Student: The target is an ankyrin repeat protein from Helotiales: MSFGKPVHQSIAEAVPGNHVDVVEYLLRQNGIEAPLQHRNSRGENVLLLAARLCNPAMFRLLAPRFKEGIHQTDNQKETALVRIIQHSSVSMDRYESAQILLAEGGATGDDCFEDGQ

The starting minibinder is: MKEEDEELRYRLRNLRKILRDYKKGKKFDLRRLIEVIVEKMLPILRGIKKNGDDEGMEELKEADRLFKEFIRKKRKKKRR

The two are predicted to dock like this:
């Protein structure tokens, strides 16, 4: 990742690019909290971006940082948990990612339904 | 292994029974059901990948499809 990019733009590229080591580095930088709350034009925070690929290692890094954000929904009213379950093929990575959100990230089964935040 | 295959088939049957019972309108805690299904999927997937069980994978894909359909239907009902 280029050092000349804003932190929120760098993490928003590294997450869907599946660059786990770069994300780990960026999470340790001062001022990362505001970029973690940034939402793109589709309403996606970086946790929702991670749900595009369902890499468990990425979720282990991101989920602990998203206290309230784990319940956030995109513009289609889907949380990261429901994205993982609904839109990916059946795979070990998909269900491991869902388990990480449930066990480590504070998600609950209610996050699969629109009554979540 | 014969015993591992039998255990895998038992877990698959149990998973599908849970989904079928819920579809019949039996009362479950929806929050708990989601969590239980996710927990049960992982050891089944692990066993299928370890054994190269193509038949078990097809059975699991069907169970996964039913699970996703269940969530989709519940989301539509709450929205509409």
């Amino acid at each position: 990742m280029s050092f000349g990019k804003p932190v929120h733009q760098s993490i928003a590229e590294a997450v869907p690019g599946n660059h786990v080591d770069v994300v780990e580095y960026l999470l340790r930088q001062n001022g990362i909290e505001a970029p973690l709350q940034h939402r793109n034009s589709r309403g996606e925070n970086v946790l929702l971006l991670a749900a595009r690929l369902c890499n468990p290692a990425m979720f282990r890094l991101l989920a602990p940082r998203f206290k309230e954000g784990i319940h956030q929904t995109d513009n289609q009213k889907e949380t990261a948990l429901v994205r993982i379950i609904q839109h990916s093929s059946v795979s070990m990575d998909r269900y491991e990612s869902a388990q990480i959100l449930l066990a480590e990230g504070g998600a609950t089964g209610d996050d699969c339904f629109e009554d979540g935040q | 292994m014969k015993e591992e295959d039998e255990e895998l088939r038992y877990r698959l049957r149990n998973l599908r029974k849970i989904l079928r019972d819920y579809k019949k309108g039996k009362k479950f805690d929806l929050r708990r059901l989601i969590e239980v299904i996710v927990e049960k999927m992982l050891p089944i997937l692990r066993g299928i990948k370890k054994n190269g069980d193509d038949e078990g994978m097809e059975e699991l894909k069907e169970a996964d499809r039913l699970f996703k359909e269940f969530i989709r239907k519940k989301r539509k009902k709450k929205r509409r």

Tutor: Every structure and binding effect we discuss is a computational prediction, not a measurement.

Student: In the binder's third helix, D64 touches the target's V90, salt-bridges to R94 and hydrogen-bonds to Y95. Binder R75 hydrogen-bonds to the target's K77 and C112 backbone and lies against V82, C112 and F113. Where does a design with D64T and R75K stand against the start?

Tutor: Far behind in predicted binding, with no reliable pose. Threonine cannot form the salt bridge, and lysine offers fewer hydrogen bonds than arginine, but either mutation could be responsible. The start remains our baseline.

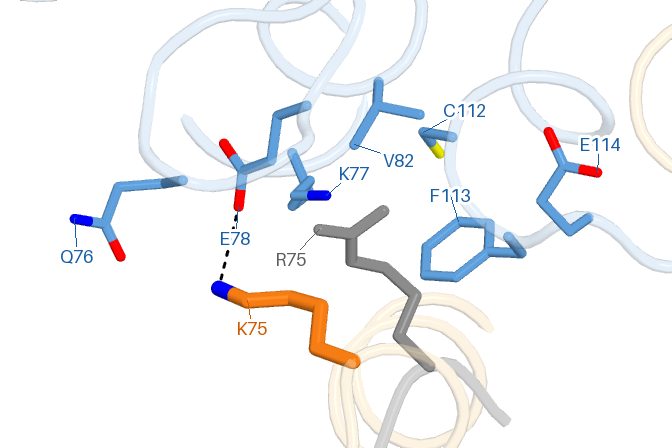
R75K near target K77, V82, C112 and F113, with the old side chain gray, the new one orange and target residues blue. Only one of the repeated predictions is pictured each time, with dashes for its possible hydrogen bonds; the text counts only contacts that most of the models share.

Student: Binder M41, in the second helix, rests on target Y95, and binder K61, in the third, on V90. Is predicted binding diminished by M41K with K61L?

Tutor: Yes, greatly, and again no convincing pose emerges. Burying a charge against Y95 may be costly, though we cannot separate that from the effect of K61L.

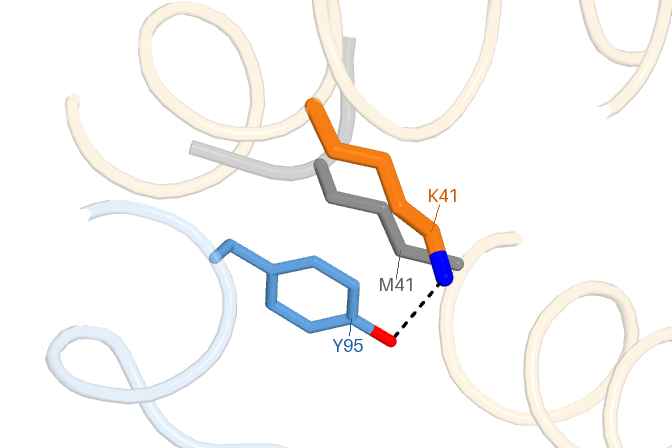
M41K beside target Y95.

Student: Binder F67, in the third helix, contacts target I85 and Y95. What happens if we go with F67I?

Tutor: Predicted binding gets weaker. Isoleucine only grazes I85, and binder R79 loses its salt bridge to target E114. The smaller side chain probably leaves unfilled space.

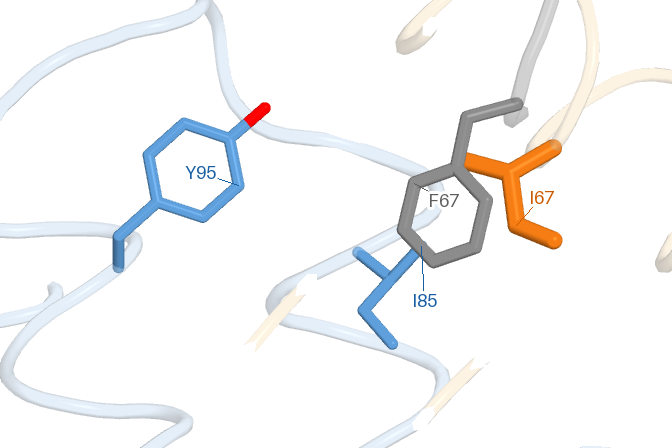
F67I with target I85 and Y95.

Student: Binder L42, in the second helix, sits against target M92, Y95, E96 and Q99. Does the L42S design lose affinity?

Tutor: Yes, predicted affinity is lost. Serine hardly reaches those residues, and binder F67 loses contact with Y95. This patch seems to need a longer, nonpolar side chain.

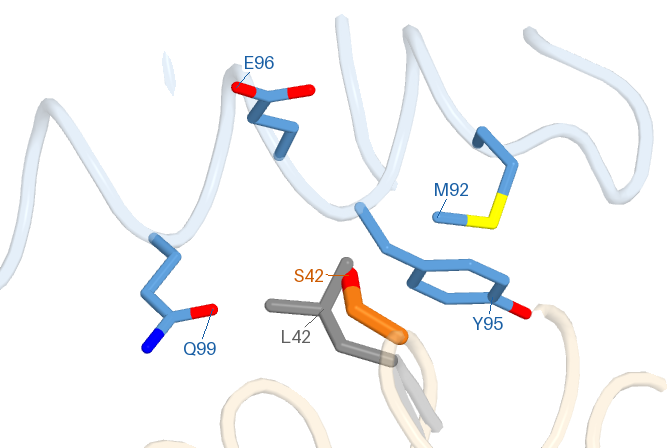
L42S facing target M92, Y95, E96 and Q99.

Student: Nearby, binder L45 nestles among target V90, S91, M92 and Y95. Where does L45Q stand when combined with F67L, which replaces the ring touching I85 and Y95?

Tutor: Far behind the baseline in the predictions, without a dependable pose. A polar amide may suit that greasy patch poorly, and leucine at 67 may leave a gap as isoleucine seems to. Their shares are unknown.

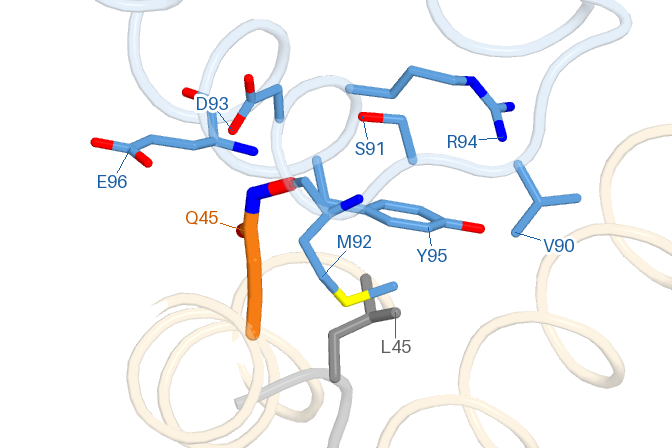
L45Q among target V90, S91, M92 and Y95.

Student: Back to binder M41, on target Y95, and L42, on M92, Y95, E96 and Q99. Is binding diminished by M41F with L42M?

Tutor: No, it is predicted to be enhanced, and this design becomes the baseline. Both residues keep their partners, but the pose shifts: binder F28 reaches target F113, binder L33 and I34 reach L102, and binder R31 leaves T108, G109 and D110. A ring and a flexible methionine may fit around Y95 better, though neither can be credited alone.

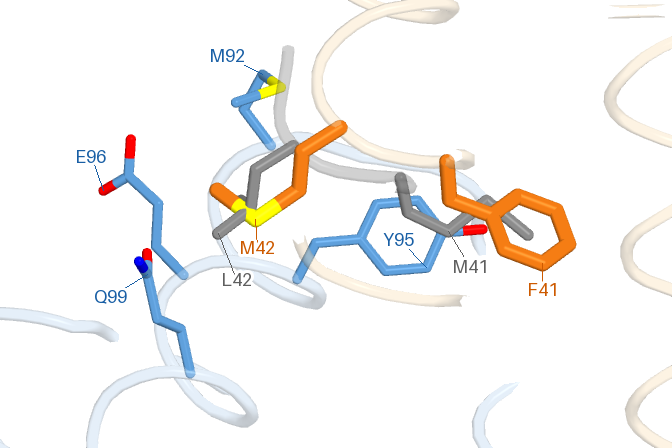
M41F and L42M with target M92, Y95, E96 and Q99.

Student: In this baseline, binder F67 touches only target I85. What happens with F67W?

Tutor: Predicted binding is roughly unchanged, so we keep F67. Tryptophan makes no lasting target contact. The pose moves, giving binder K27 a salt bridge to target E114 while binder L33 and I34 leave L102. Since a large ring is tolerated where isoleucine was not, bulk here may partly support the binder's own fold.

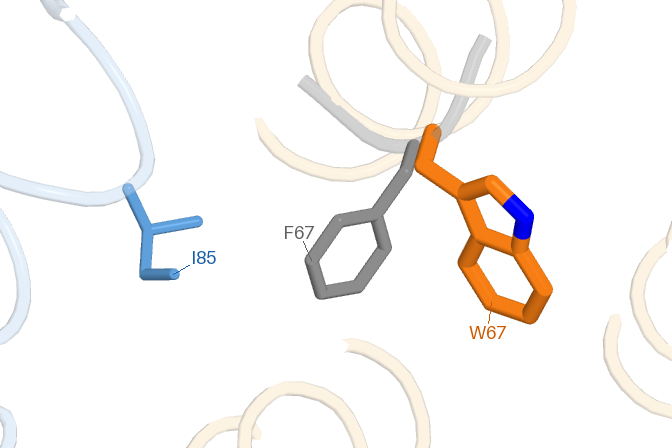
F67W near target I85.

Student: Binder F28, in a short strand, leans on target F113, while binder R31, in the second helix, has no consistent contact. Does F28V with R31Y lose affinity?

Tutor: Yes, modelled affinity falls. Valine merely brushes target D115. In a shifted pose, tyrosine hydrogen-bonds to target T79 and touches L81 and G106. Losing the ring against F113 may outweigh that, or the tyrosine itself may be unfavorable.

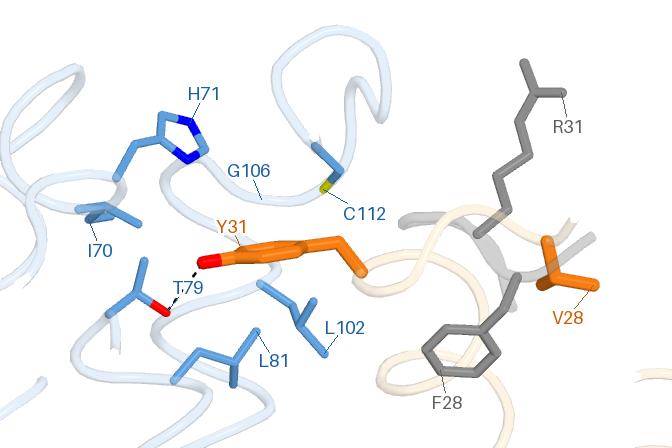
F28V and R31Y near target T79, L81 and G106, with the old binder laid onto the new pose.

Student: Binder L30, early in the second helix, touches target T108. Where does L30F stand?

Tutor: Behind the baseline in predicted binding. The ring contacts target A107 instead. It may be too bulky beside this loop, but that small change in contacts explains little.

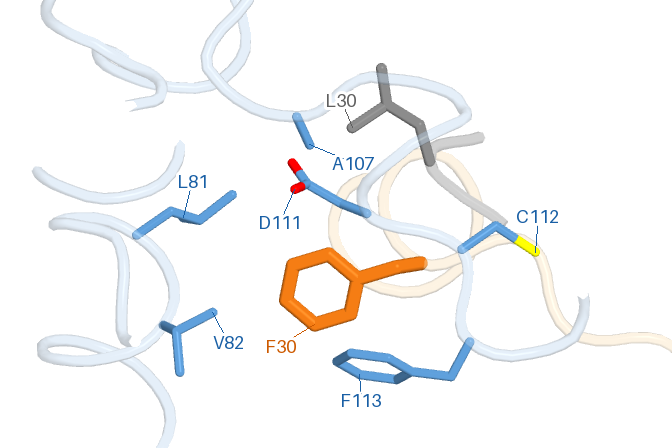
L30F near target A107, D111 and F113, with the old binder laid onto the new pose.

Student: Binder R75 still hydrogen-bonds to the target's K77 backbone and touches V82 and F113. Is binding diminished by R75L?

Tutor: No, the prediction is stronger binding, so R75L joins M41F and L42M in the baseline. Leucine keeps only the F113 contact. The pose shifts, bringing binder L30 onto F113 and binder R31 onto target L102, with a hydrogen bond to its backbone, while binder L33 and I34 leave L102. A compact nonpolar residue plausibly suits F113 better than a long charged one.

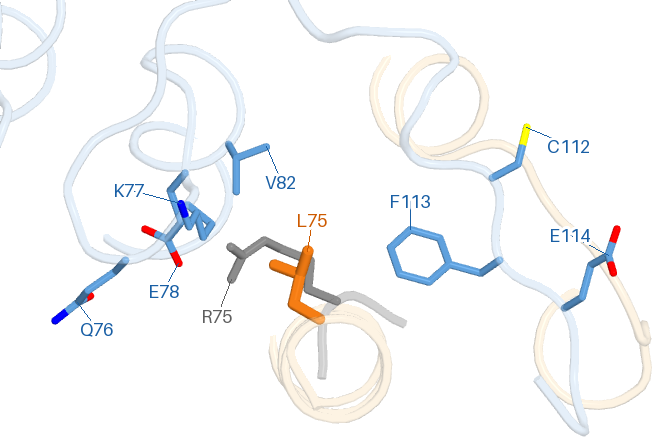
R75L near target K77, V82 and F113.

Student: Binder I37, in the second helix, only skims target Y95. What happens if we choose I37F?

Tutor: Computed binding weakens. The ring finds no stable partner on the target. Binder K68 loses a hydrogen bond to the target's S88 backbone, while binder D64 gains one to Y95. These mixed changes give no clear cause.

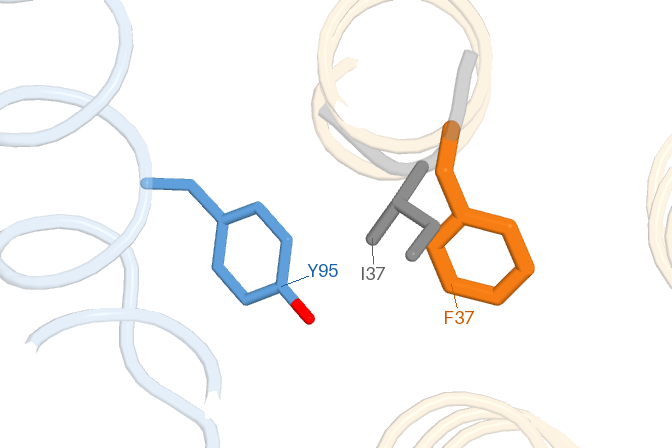
I37F near target Y95.

Student: Binder D29, in the strand, is just within reach of target D111 and C112, and binder I71, in the third helix, rests against Q86. Does D29E with I71L lose affinity?

Tutor: Yes, the predicted loss is large. Glutamate touches C112 but comes close to the target's negative E114, and leucine makes only glancing contact with I85 and Q86. Charge repulsion, looser packing or both could be the cause.

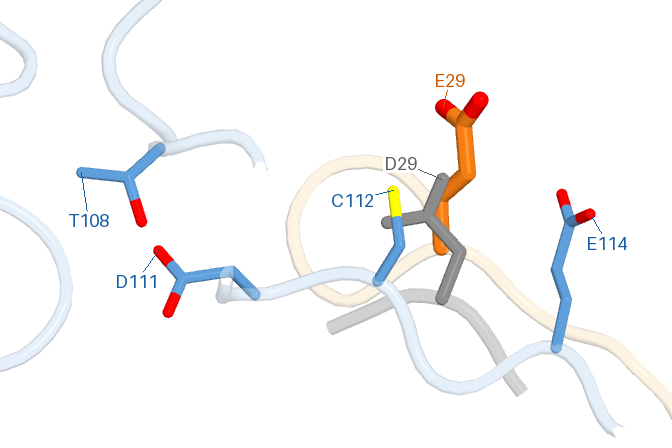
D29E near target D111, C112 and E114.

Student: Binder R31 now hydrogen-bonds to the backbone of target L102 and G106 and touches L102 and A107. Where does R31Y alone stand?

Tutor: Far behind the baseline, as modelled. Tyrosine contacts target H71, T79, L81 and L102 and hydrogen-bonds to T79, but the backbone bonds disappear. Binder K74 also loses its salt bridge to target D115, and binder L75 leaves F113. The ring may gain local contacts at the expense of the wider fit.

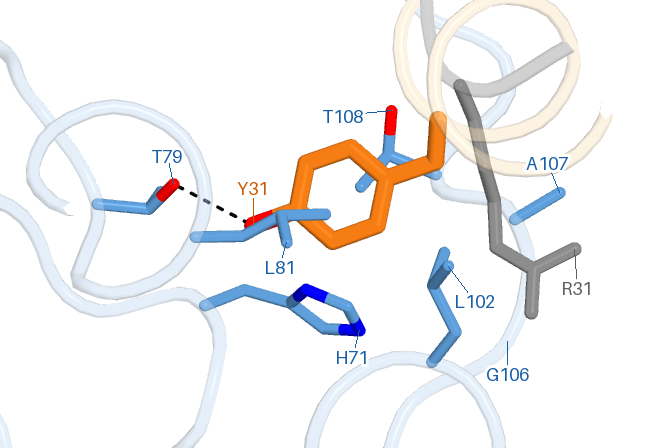
R31Y among target H71, T79, L81, L102 and G106.

Student: Suppose we replace both that backbone-bonding R31 and binder I37, at the edge of target Y95. Is binding diminished by R31Y with I37F?

Tutor: Yes, predicted binding is diminished, though less than with R31Y alone. Tyrosine finds the same partners, and F37 again has none. Binder L30 and L75 leave target F113, and the salt bridge to D115 goes. Binder D64 gains a hydrogen bond to Y95 and binder K68 reaches I85, which might soften the loss.

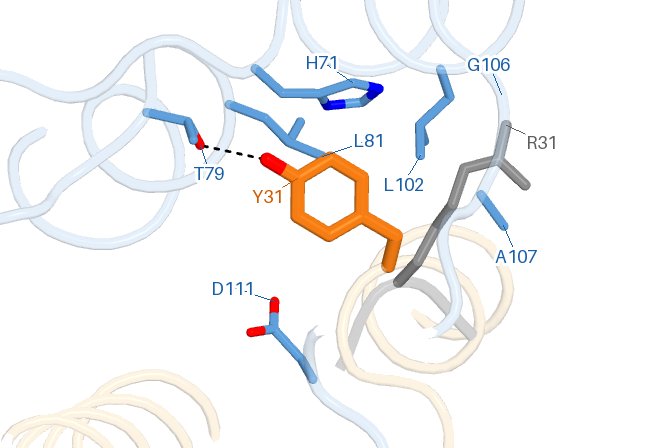
R31Y, in the design that also carries I37F, near target H71, T79, L81 and L102.

Student: Binder L30 now lies on target F113 and shares a backbone hydrogen bond with D111. What happens with L30Y?

Tutor: Binding is expected to weaken. Tyrosine keeps both interactions and adds contacts with target I70, L102 and A107, but the pose shifts and binder R31 loses its hold on L102. As with phenylalanine, a ring here may be too large for the preferred fit.

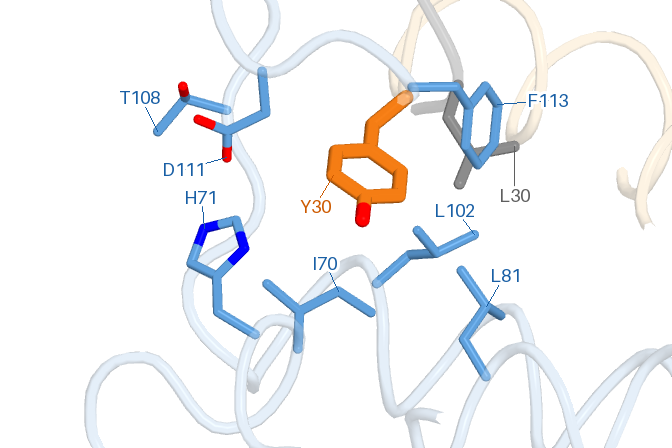
L30Y near target I70, L102, D111 and F113, with the old binder laid onto the new pose.

Student: Binder K78, late in the third helix, touches target F113. Does K78R lose affinity?

Tutor: No, predicted affinity is preserved but no higher, so K78 stays. Arginine keeps the F113 contact and adds a salt bridge to target D111. That bridge may be too exposed to water to contribute much.

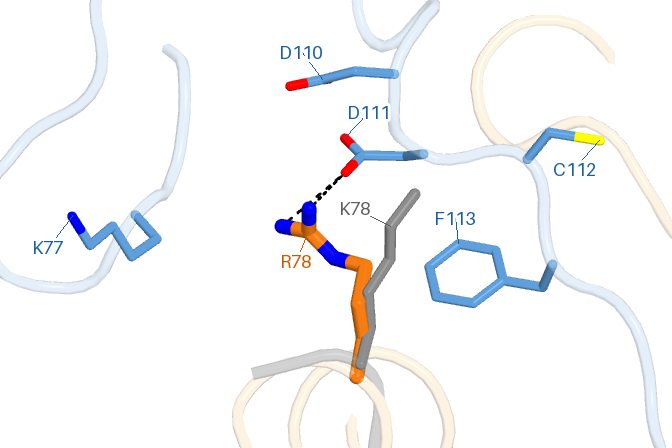
K78R beside target D111 and F113.

Student: Which design is best overall?

Tutor: The one carrying M41F, L42M and R75L, predicted to bind far better than the start, with a confidently modelled interface: MKEEDEELRYRLRNLRKILRDYKKGKKFDLRRLIEVIVEKFMPILRGIKKNGDDEGMEELKEADRLFKEFIRKKLKKKRR

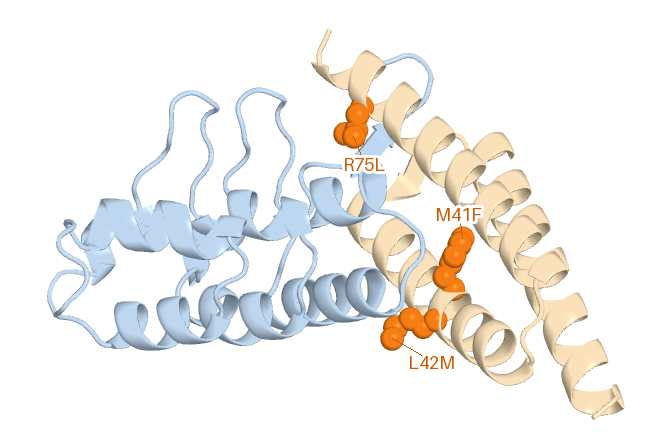
The final complex, with the target pale blue, the binder pale orange and side chains that differ from the start as orange spheres.

Student: So what does this target want from a binder?

Tutor: The predictions favor nonpolar coverage around two of its aromatic residues. Target Y95 is met by binder V38, F41, M42 and L45, with L45 also reaching V90 and M92. Target F113 is surrounded by binder F28, L30, L75 and the long side chains of K74 and K78. Leucine is preferred to a ring at 30 and to arginine at 75, while 67 does best with a large aromatic.

Polar contacts frame these patches. The best design has binder R31 bonding to the target's L102 and G106 backbone, and salt bridges from binder D64 to R94 and binder K74 to D115. Binder K26, F28 and L30 also make backbone hydrogen bonds along the target's D111 to D115 stretch.

The predictions argue against serine at binder position 42, isoleucine at 67, phenylalanine at 37, tyrosine at 31 and rings at 30. Lysine at 41, glutamine at 45, threonine at 64 and glutamate at 29 are also suspect, though each appears only alongside another mutation. Extra contacts alone do not ensure better predicted binding, especially when they disturb the fit elsewhere.